# Fitting an antibody to a helical site on aspartyl-tRNA amidotransferase

An arginine, long and positively charged, sat among the methionines and lysines of a largely helical site. That site belonged to our target, an aspartyl-tRNA amidotransferase from the Terrabacteria group, possibly just one domain of it.

The target sequence: MTLSERINNDLKEAMKSKDSFRLSVIRMVKGAMQLAKPNPREELTDDDVITVISKQIKMRNDSIKEFEAAGRSDLVEQNKKEIEILNTYMPKQLSEEELTEIIDKVFEEVKPTSQKDMGLIMKNISPLVKGKADMSLVNKLVKERLG

Our starting binder, an antibody Fv: VH: QVQLVQSGAEVKKPGASVKVSCKASGYTLTRHEHSWVRQAPGQGLEWMGVIFSPGNKLYAQKLQGRVTMTTDTSTSTAYMELRSLRSDDTAVYYCAREDHPEFDVWGQGTTVTVSS VL: DIQMTQSPSSLSASVGDRVTITCRASEDDIDSLSWYQQKPGKAPKLLIYAADDLETGVPSRFSGSGSGTDFTLTISSLQPEDFATYYCQQYVFLPTFGQGTKLEIK

Structure prediction before any mutation:
Amino acid sequence: MTLSERINNDLKEAMKSKDSFRLSVIRMVKGAMQLAKPNPREELTDDDVITVISKQIKMRNDSIKEFEAAGRSDLVEQNKKEIEILNTYMPKQLSEEELTEIIDKVFEEVKPTSQKDMGLIMKNISPLVKGKADMSLVNKLVKERLG
Amino acid sequence: QVQLVQSGAEVKKPGASVKVSCKASGYTLTRHEHSWVRQAPGQGLEWMGVIFSPGNKLYAQKLQGRVTMTTDTSTSTAYMELRSLRSDDTAVYYCAREDHPEFDVWGQGTTVTVSS
Amino acid sequence: DIQMTQSPSSLSASVGDRVTITCRASEDDIDSLSWYQQKPGKAPKLLIYAADDLETGVPSRFSGSGSGTDFTLTISSLQPEDFATYYCQQYVFLPTFGQGTKLEIK
């Protein structure tokens, strides 16, 4: 079952159960997926869908920071619940140890020598960790290894 | 009493922008989603987009890049701005509250005329 | 996008007639279909939600039915105030409206 198929099934289930909060979140995901399609007839890959959902999560984490600063705990709670739903579609997150093992393997294969190779090493790492790790942490660990 | 009251009619030239307001009363604006729907003269209803919560919006594909929907919680007002107006943007613009999945409360409509 | 096609595009009927308007979806398994009435110069008004549930304050002569791809709005005994355009609207993914059915009273 593709991620798109699962999301479509969850939309139908939320409608049937009258779960309006979940329905609203899934509708946003579906709308963002539609806008991400290269054309209306092509389905997104699971990697494309993960990218869409990652952006939805980031937007909500950014909003939470602003709502906390404004004292809007009601909107903070709402956004956290939305993120909980979105996270159910994301792959299991890598531990730092698992991430380090992947990075080390790619360094053995690519053998980068300097910061000039940052783009090359990231091109090889990104497919292995997409949606499974914080890309800020990935960038930090790679940069530390390059010197 | 729940209602949506929109700003008055606008006459614009091609290339200009228009910003329509929609003031909610009788309920808390931020606890509901709001859509904008337009209707060209003699035509049917066309959904334009929805604003869910602050920072979360979804626009109809044909309008992507030309429309911005916002809210101002201090005034309980939703806004729709349409830029780079063309003559085929001449329409009555409605705001509507969503009560999943239906639009249960509608504004009175705002006529926007785009003419050279 | 799910496309909604209404039939007929227009019709004329007499007071007291039974009127049926249909709406067909391009995809099946639509459970959330609404019907709206719009009079000239006015905003649409919700009549029916969830295919067959009557909105508060709507006269009982209005009824909705259907499931899957085929939905029907029925007015059992047409009244003079029922002159309007009627729209169906689905809400599975992005809301889309049918093209409308104009009902004229003879």

Every structure and outcome here came from computation, and no affinity was measured. Numbering runs sequentially along each chain, and binder residues are labelled heavy-chain or light-chain. Each step modified the reference, the best design so far. Initially that was the starting antibody, which had no reliable pose and thus no contacts we could assign.

## Step 1

We began with heavy-chain F to L at position 52, S to H at 53 and H to S at 100. With these in place, the binder was predicted to bind about as well as the reference, which stayed. Its pose remained uncertain.

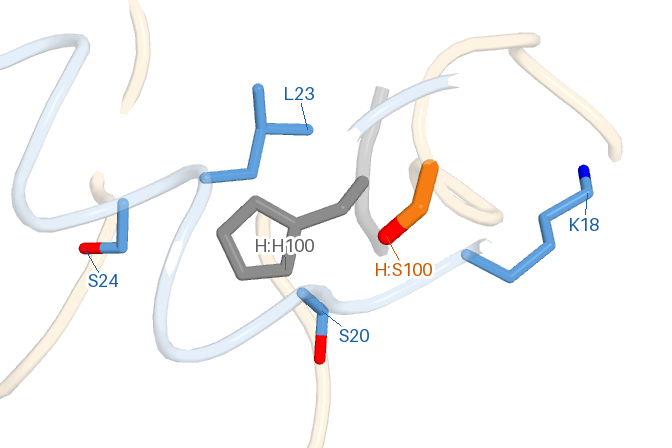
Heavy-chain H to S at 100 near target K18, S20, L23 and S24, with the old side chain gray, the new orange and the target blue. Each close-up shows one of several predicted models, with close polar atoms joined by dashes; only those that persist from model to model count as bonds in the text.

## Step 2

Next came heavy-chain T to I at position 30 and L to R at 58, with light-chain Y to W at 91. These substitutions rendered the binder less potent in the prediction. No trustworthy pose emerged to explain why.

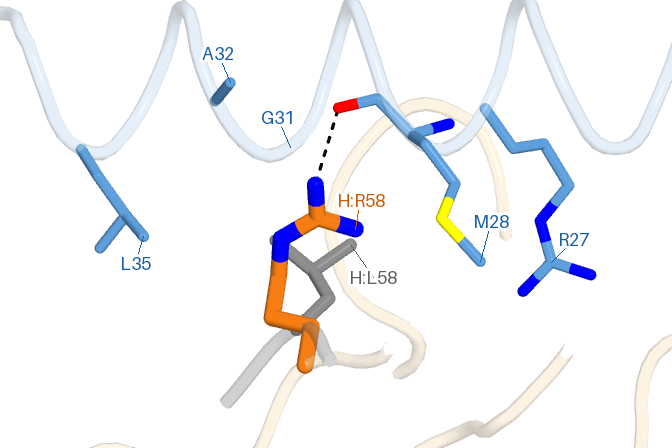
Heavy-chain L to R at 58 near target R27, M28, G31, A32 and L35.

## Step 3

This step combined heavy-chain F to W at position 52 and L to G at 58 with light-chain P to K at 95. Once they were introduced, the modelled interaction weakened. Glycine removed a hydrophobic side chain, but without a pose we could not assign blame.

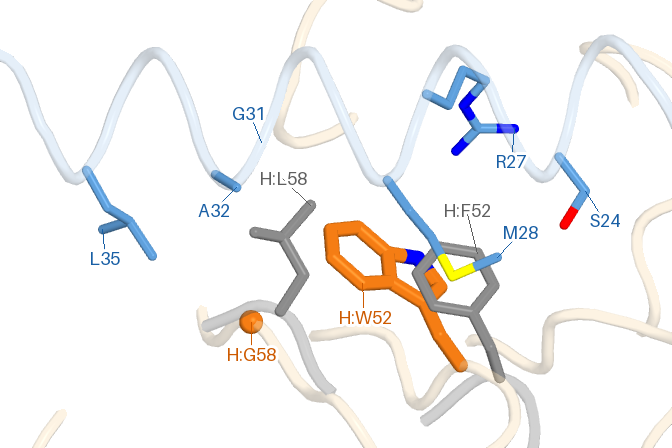
Heavy-chain F to W at 52 and L to G at 58 near target R27, M28 and G31.

## Step 4

Heavy-chain F to Y at position 52 accompanied light-chain D to Y at 29 and S to V at 32. Predicted binding was about the same, the pose stayed unresolved, and we kept the reference.

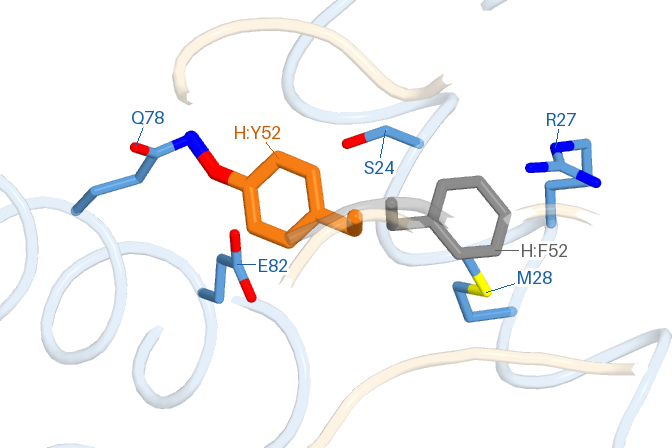
Heavy-chain F to Y at 52 near target S24, R27 and M28.

## Step 5

We then tried heavy-chain F to V at position 52 and N to Y at 56, plus light-chain F to M at 93. The set lowered the binder's expected potency, again with no contacts to interpret.

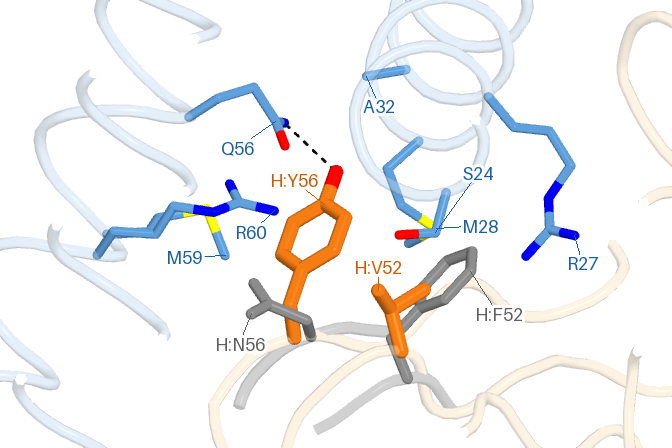
Heavy-chain N to Y at 56 and F to V at 52 near target M28, M59 and R60.

## Step 6

Heavy-chain F to Y at position 52 returned, now with heavy-chain E to D at 98. The computed interaction persisted essentially unaltered, as did the reference. Both substitutions were conservative, adding a hydroxyl and shortening an acid, and the pose remained unsettled.

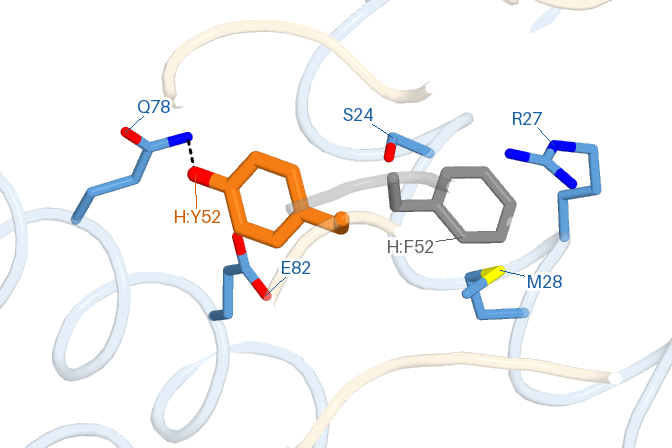
Heavy-chain F to Y at 52 near target R27, M28, Q78 and E82.

## Step 7

Here we had heavy-chain S to N at position 53 and L to Q at 58, with light-chain F to L at 93. So modified, the binder was predicted to bind worse, still without a dependable pose.

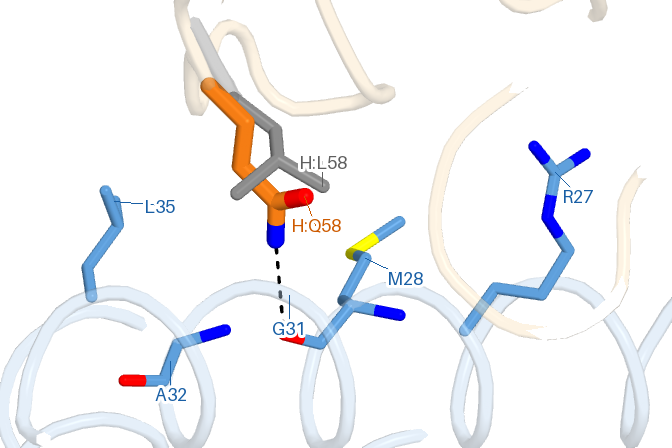
Heavy-chain L to Q at 58 near target M28, G31 and A32.

## Step 8

Heavy-chain L to M at position 58 joined light-chain Y to E at 91 and P to A at 95. This made the binder less potent in the model, with no pose to consult. Every design lacking heavy-chain L58 had now lost ground, though always with other substitutions present.

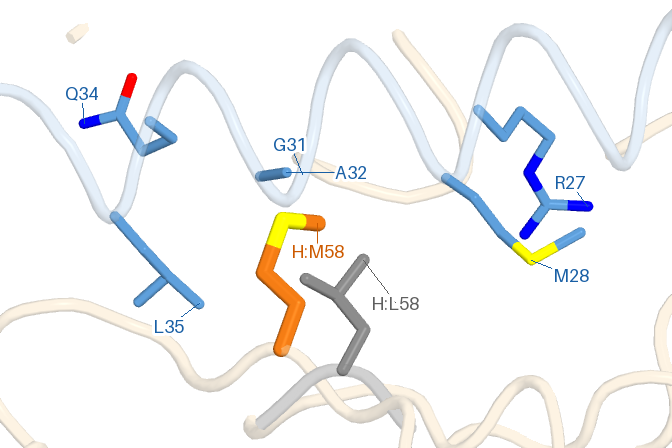
Heavy-chain L to M at 58 near target M28, G31 and L35.

## Step 9

These substitutions were all light-chain: S to G at position 32, Y to M at 91 and F to M at 93. The predicted interaction held roughly steady, so the reference stayed. Yet faint contacts appeared: light-chain G32 grazed target M15, light-chain M91 brushed target R27, and light-chain M93 just reached target K30 and Q34.

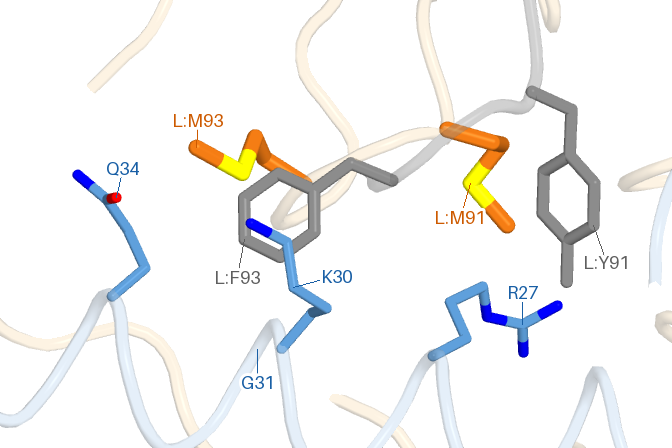
Light-chain F to M at 93 and Y to M at 91 near target R27, K30 and Q34.

## Step 10

We tried heavy-chain V to Y at position 50 and S to I at 53. With both in place, the binder was expected to bind worse. Each added bulk, but no reliable pose showed whether crowding was responsible.

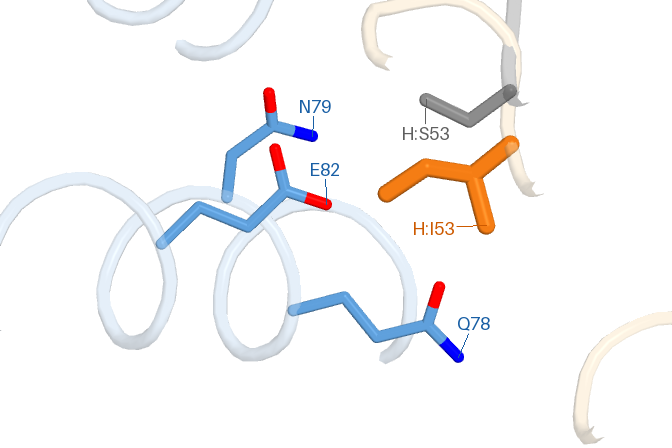
Heavy-chain S to I at 53 near target Q78, N79 and E82.

## Step 11

Light-chain Y to F at position 91 and F to Y at 93 altered aromatics that had no assignable contacts. The pair rendered the binder more potent in the prediction, and this became the reference. Light-chain F91 packed against target M15, while light-chain Y93 lightly touched target K30 and Q34. A nonpolar ring may have suited the methionine, though neither substitution was tested alone.

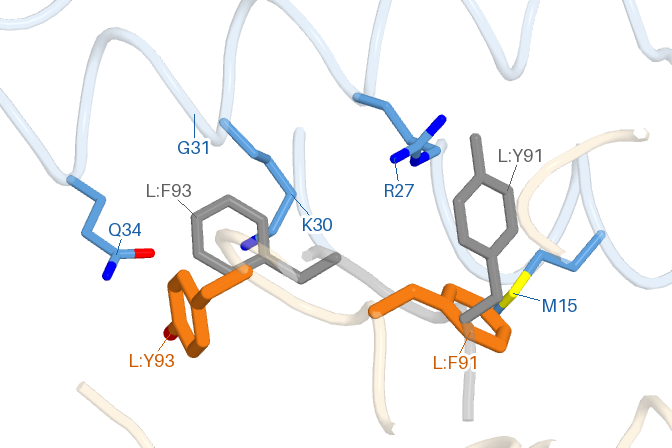
Light-chain F to Y at 93 and Y to F at 91 near target M15, K30 and Q34.

## Step 12

Heavy-chain H to S at position 100 came with light-chain L to R at 94. The histidine had rested on target S20 and L23, hydrogen-bonding to the S20 backbone. The leucine had lain against target G31, Q34 and L35, its backbone hydrogen-bonded to Q34.

Once these were introduced, the modelled interaction weakened. The serine met target K18 instead, and the arginine found no lasting partner. Heavy-chain contacts shifted too, with L58 leaving target M28 and E33 losing its hydrogen bond to target S24. A charged side chain probably suited the leucine's largely nonpolar patch poorly, although the serine may have contributed.

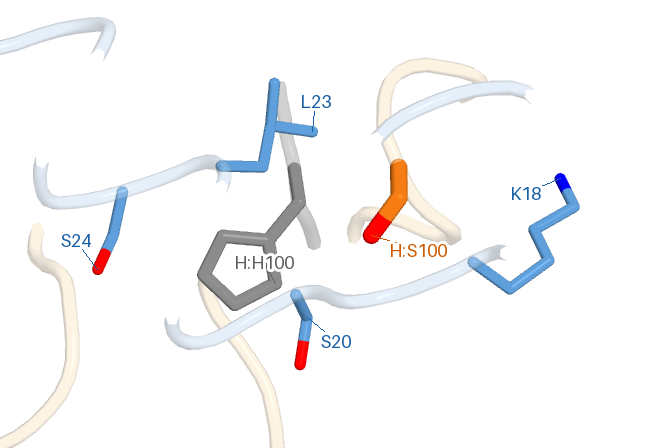
Heavy-chain H to S at 100 near target K18, S20 and L23.

## Step 13

We combined heavy-chain P to S at position 54 and H to T at 100 with light-chain F to L at 91. The proline had packed against target F67, the histidine against target S20 and L23, and the phenylalanine against target M15.

With these in place, the binder was predicted to bind better, and all were carried forward. Heavy-chain S54 packed against target Q78 and hydrogen-bonded to target E82. Heavy-chain T100 only skimmed the histidine's partners, and light-chain L91 grazed target R27. Serine's polarity plausibly suited its new neighbours, but the credit belonged to the whole set.

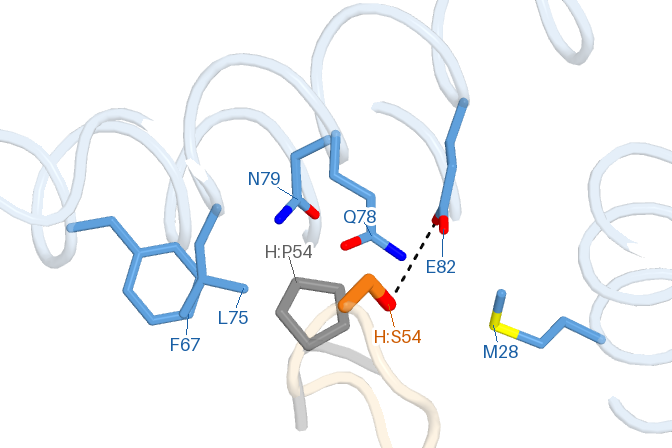
Heavy-chain P to S at 54 near target F67, Q78 and E82.

## Step 14

Next were heavy-chain D to P at position 99 and P to S at 101, with light-chain S to G at 32. The aspartate had no steady partner, the proline had leaned on target R27, and the serine on target M15.

These substitutions reduced expected potency. Heavy-chain P99 grazed target S20, while heavy-chain S101 and light-chain G32 only brushed target M15. Light-chain L91 gained packing against target R27, but perhaps too little to offset the losses, and moving a proline may have reshaped the heavy-chain loop.

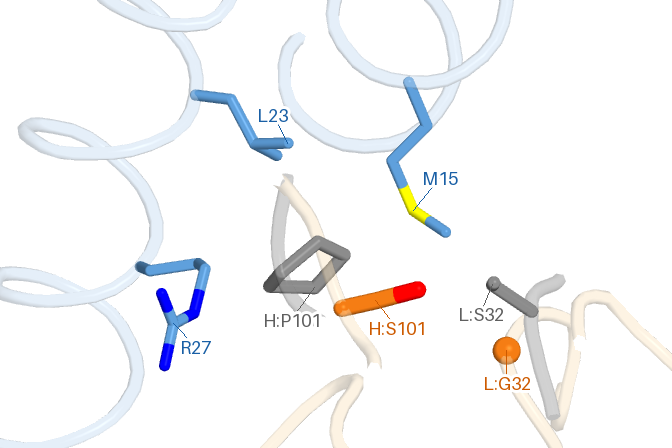
Heavy-chain P to S at 101 and light-chain S to G at 32 near target M15, L23 and R27.

## Step 15

Heavy-chain S to P at position 53 was paired with light-chain P to I at 95. The serine had hydrogen-bonded to target Q78, and the proline had just reached target R27.

The computed interaction weakened. Heavy-chain P53, lacking a hydroxyl, merely brushed target Q78, and light-chain I95 still only grazed target R27. Light-chain L94 also lost its packing against target G31 and Q34. Such losses apparently outweighed gains elsewhere, including a salt bridge from heavy-chain E102 to target K18.

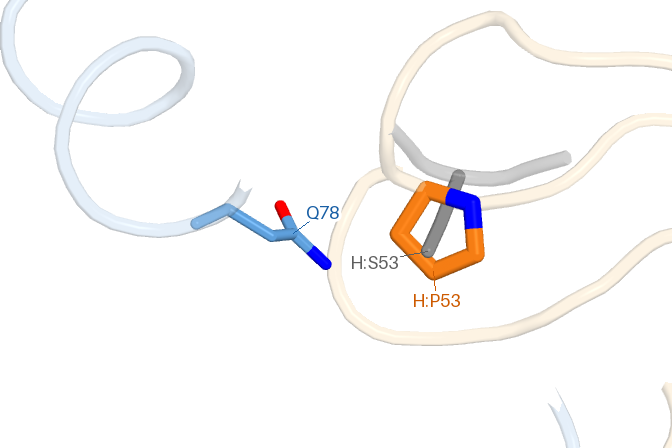
Heavy-chain S to P at 53 near target Q78.

## Step 16

We made heavy-chain F to V at position 52, S to D at 54 and L to D at 58. The phenylalanine had packed against target M28, the serine had engaged target Q78 and E82, and the leucine had covered target M28 and G31.

The resulting binder was predicted to bind far worse, and no credible pose survived. We could only infer why: the methionine lost hydrophobic cover, while an added acid risked repelling target E82.

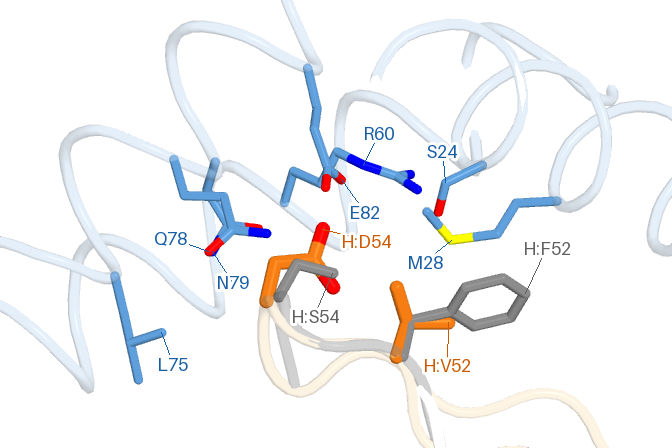
Heavy-chain S to D at 54 and F to V at 52, laid onto the reference's pose, near target M28, Q78 and E82.

## Step 17

Heavy-chain E to D at position 98 came with light-chain D to K at 53 and V to D at 92. The glutamate had formed a salt bridge with target R27, the aspartate had no steady partner, and the valine had grazed target L11 and K30.

These substitutions rendered the binder more potent in the prediction and were kept. Light-chain D92 formed a salt bridge with target K12 and a backbone hydrogen bond with target K30. Heavy-chain D98 preserved the bridge to target R27, and light-chain K53 made no lasting contact. Heavy-chain T100 now packed against and hydrogen-bonded to that arginine, as heavy-chain P101 released it. Placing an acid among lysines plausibly helped, though it was never isolated.

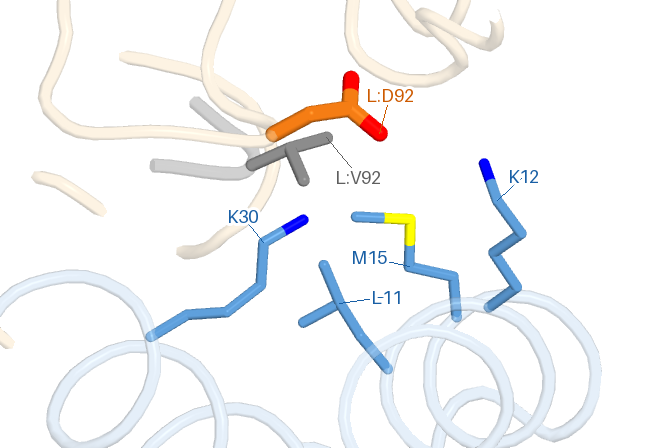
Light-chain V to D at 92 near target L11, K12, M15 and K30.

## What the target favored

The best design carried the substitutions from steps 11, 13 and 17: VH: QVQLVQSGAEVKKPGASVKVSCKASGYTLTRHEHSWVRQAPGQGLEWMGVIFSSGNKLYAQKLQGRVTMTTDTSTSTAYMELRSLRSDDTAVYYCARDDTPEFDVWGQGTTVTVSS VL: DIQMTQSPSSLSASVGDRVTITCRASEDDIDSLSWYQQKPGKAPKLLIYAADKLETGVPSRFSGSGSGTDFTLTISSLQPEDFATYYCQQLDYLPTFGQGTKLEIK

Its predicted binding far exceeded that of the start, although the modelled interface was only moderately confident.

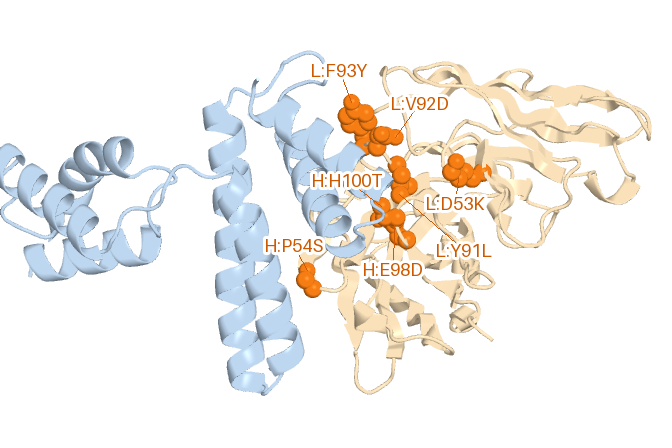
The whole final complex, target pale blue and binder pale orange, with side chains that differ from the start as orange spheres.

The predictions favored acids facing the target's positive charges: heavy-chain D98 at target R27, supported by heavy-chain T100, and light-chain D31 and D92 at target K12.

They favored hydrophobic side chains along the central helix. Heavy-chain F52 and L58 shared target M28, light-chain L94 covered target G31, Q34 and L35, and light-chain Y93 lay against target K30 and Q34.

Polar residues suited the edges, with heavy-chain S53 hydrogen-bonding to target Q78, heavy-chain N56 and the S54 backbone to target N79, and heavy-chain E33 to target S24.

With the caution that substitutions always came in groups, the predictions argued against replacing heavy-chain L58, shrinking heavy-chain F52 to valine, putting proline at heavy-chain 53, or placing charge at light-chain 94.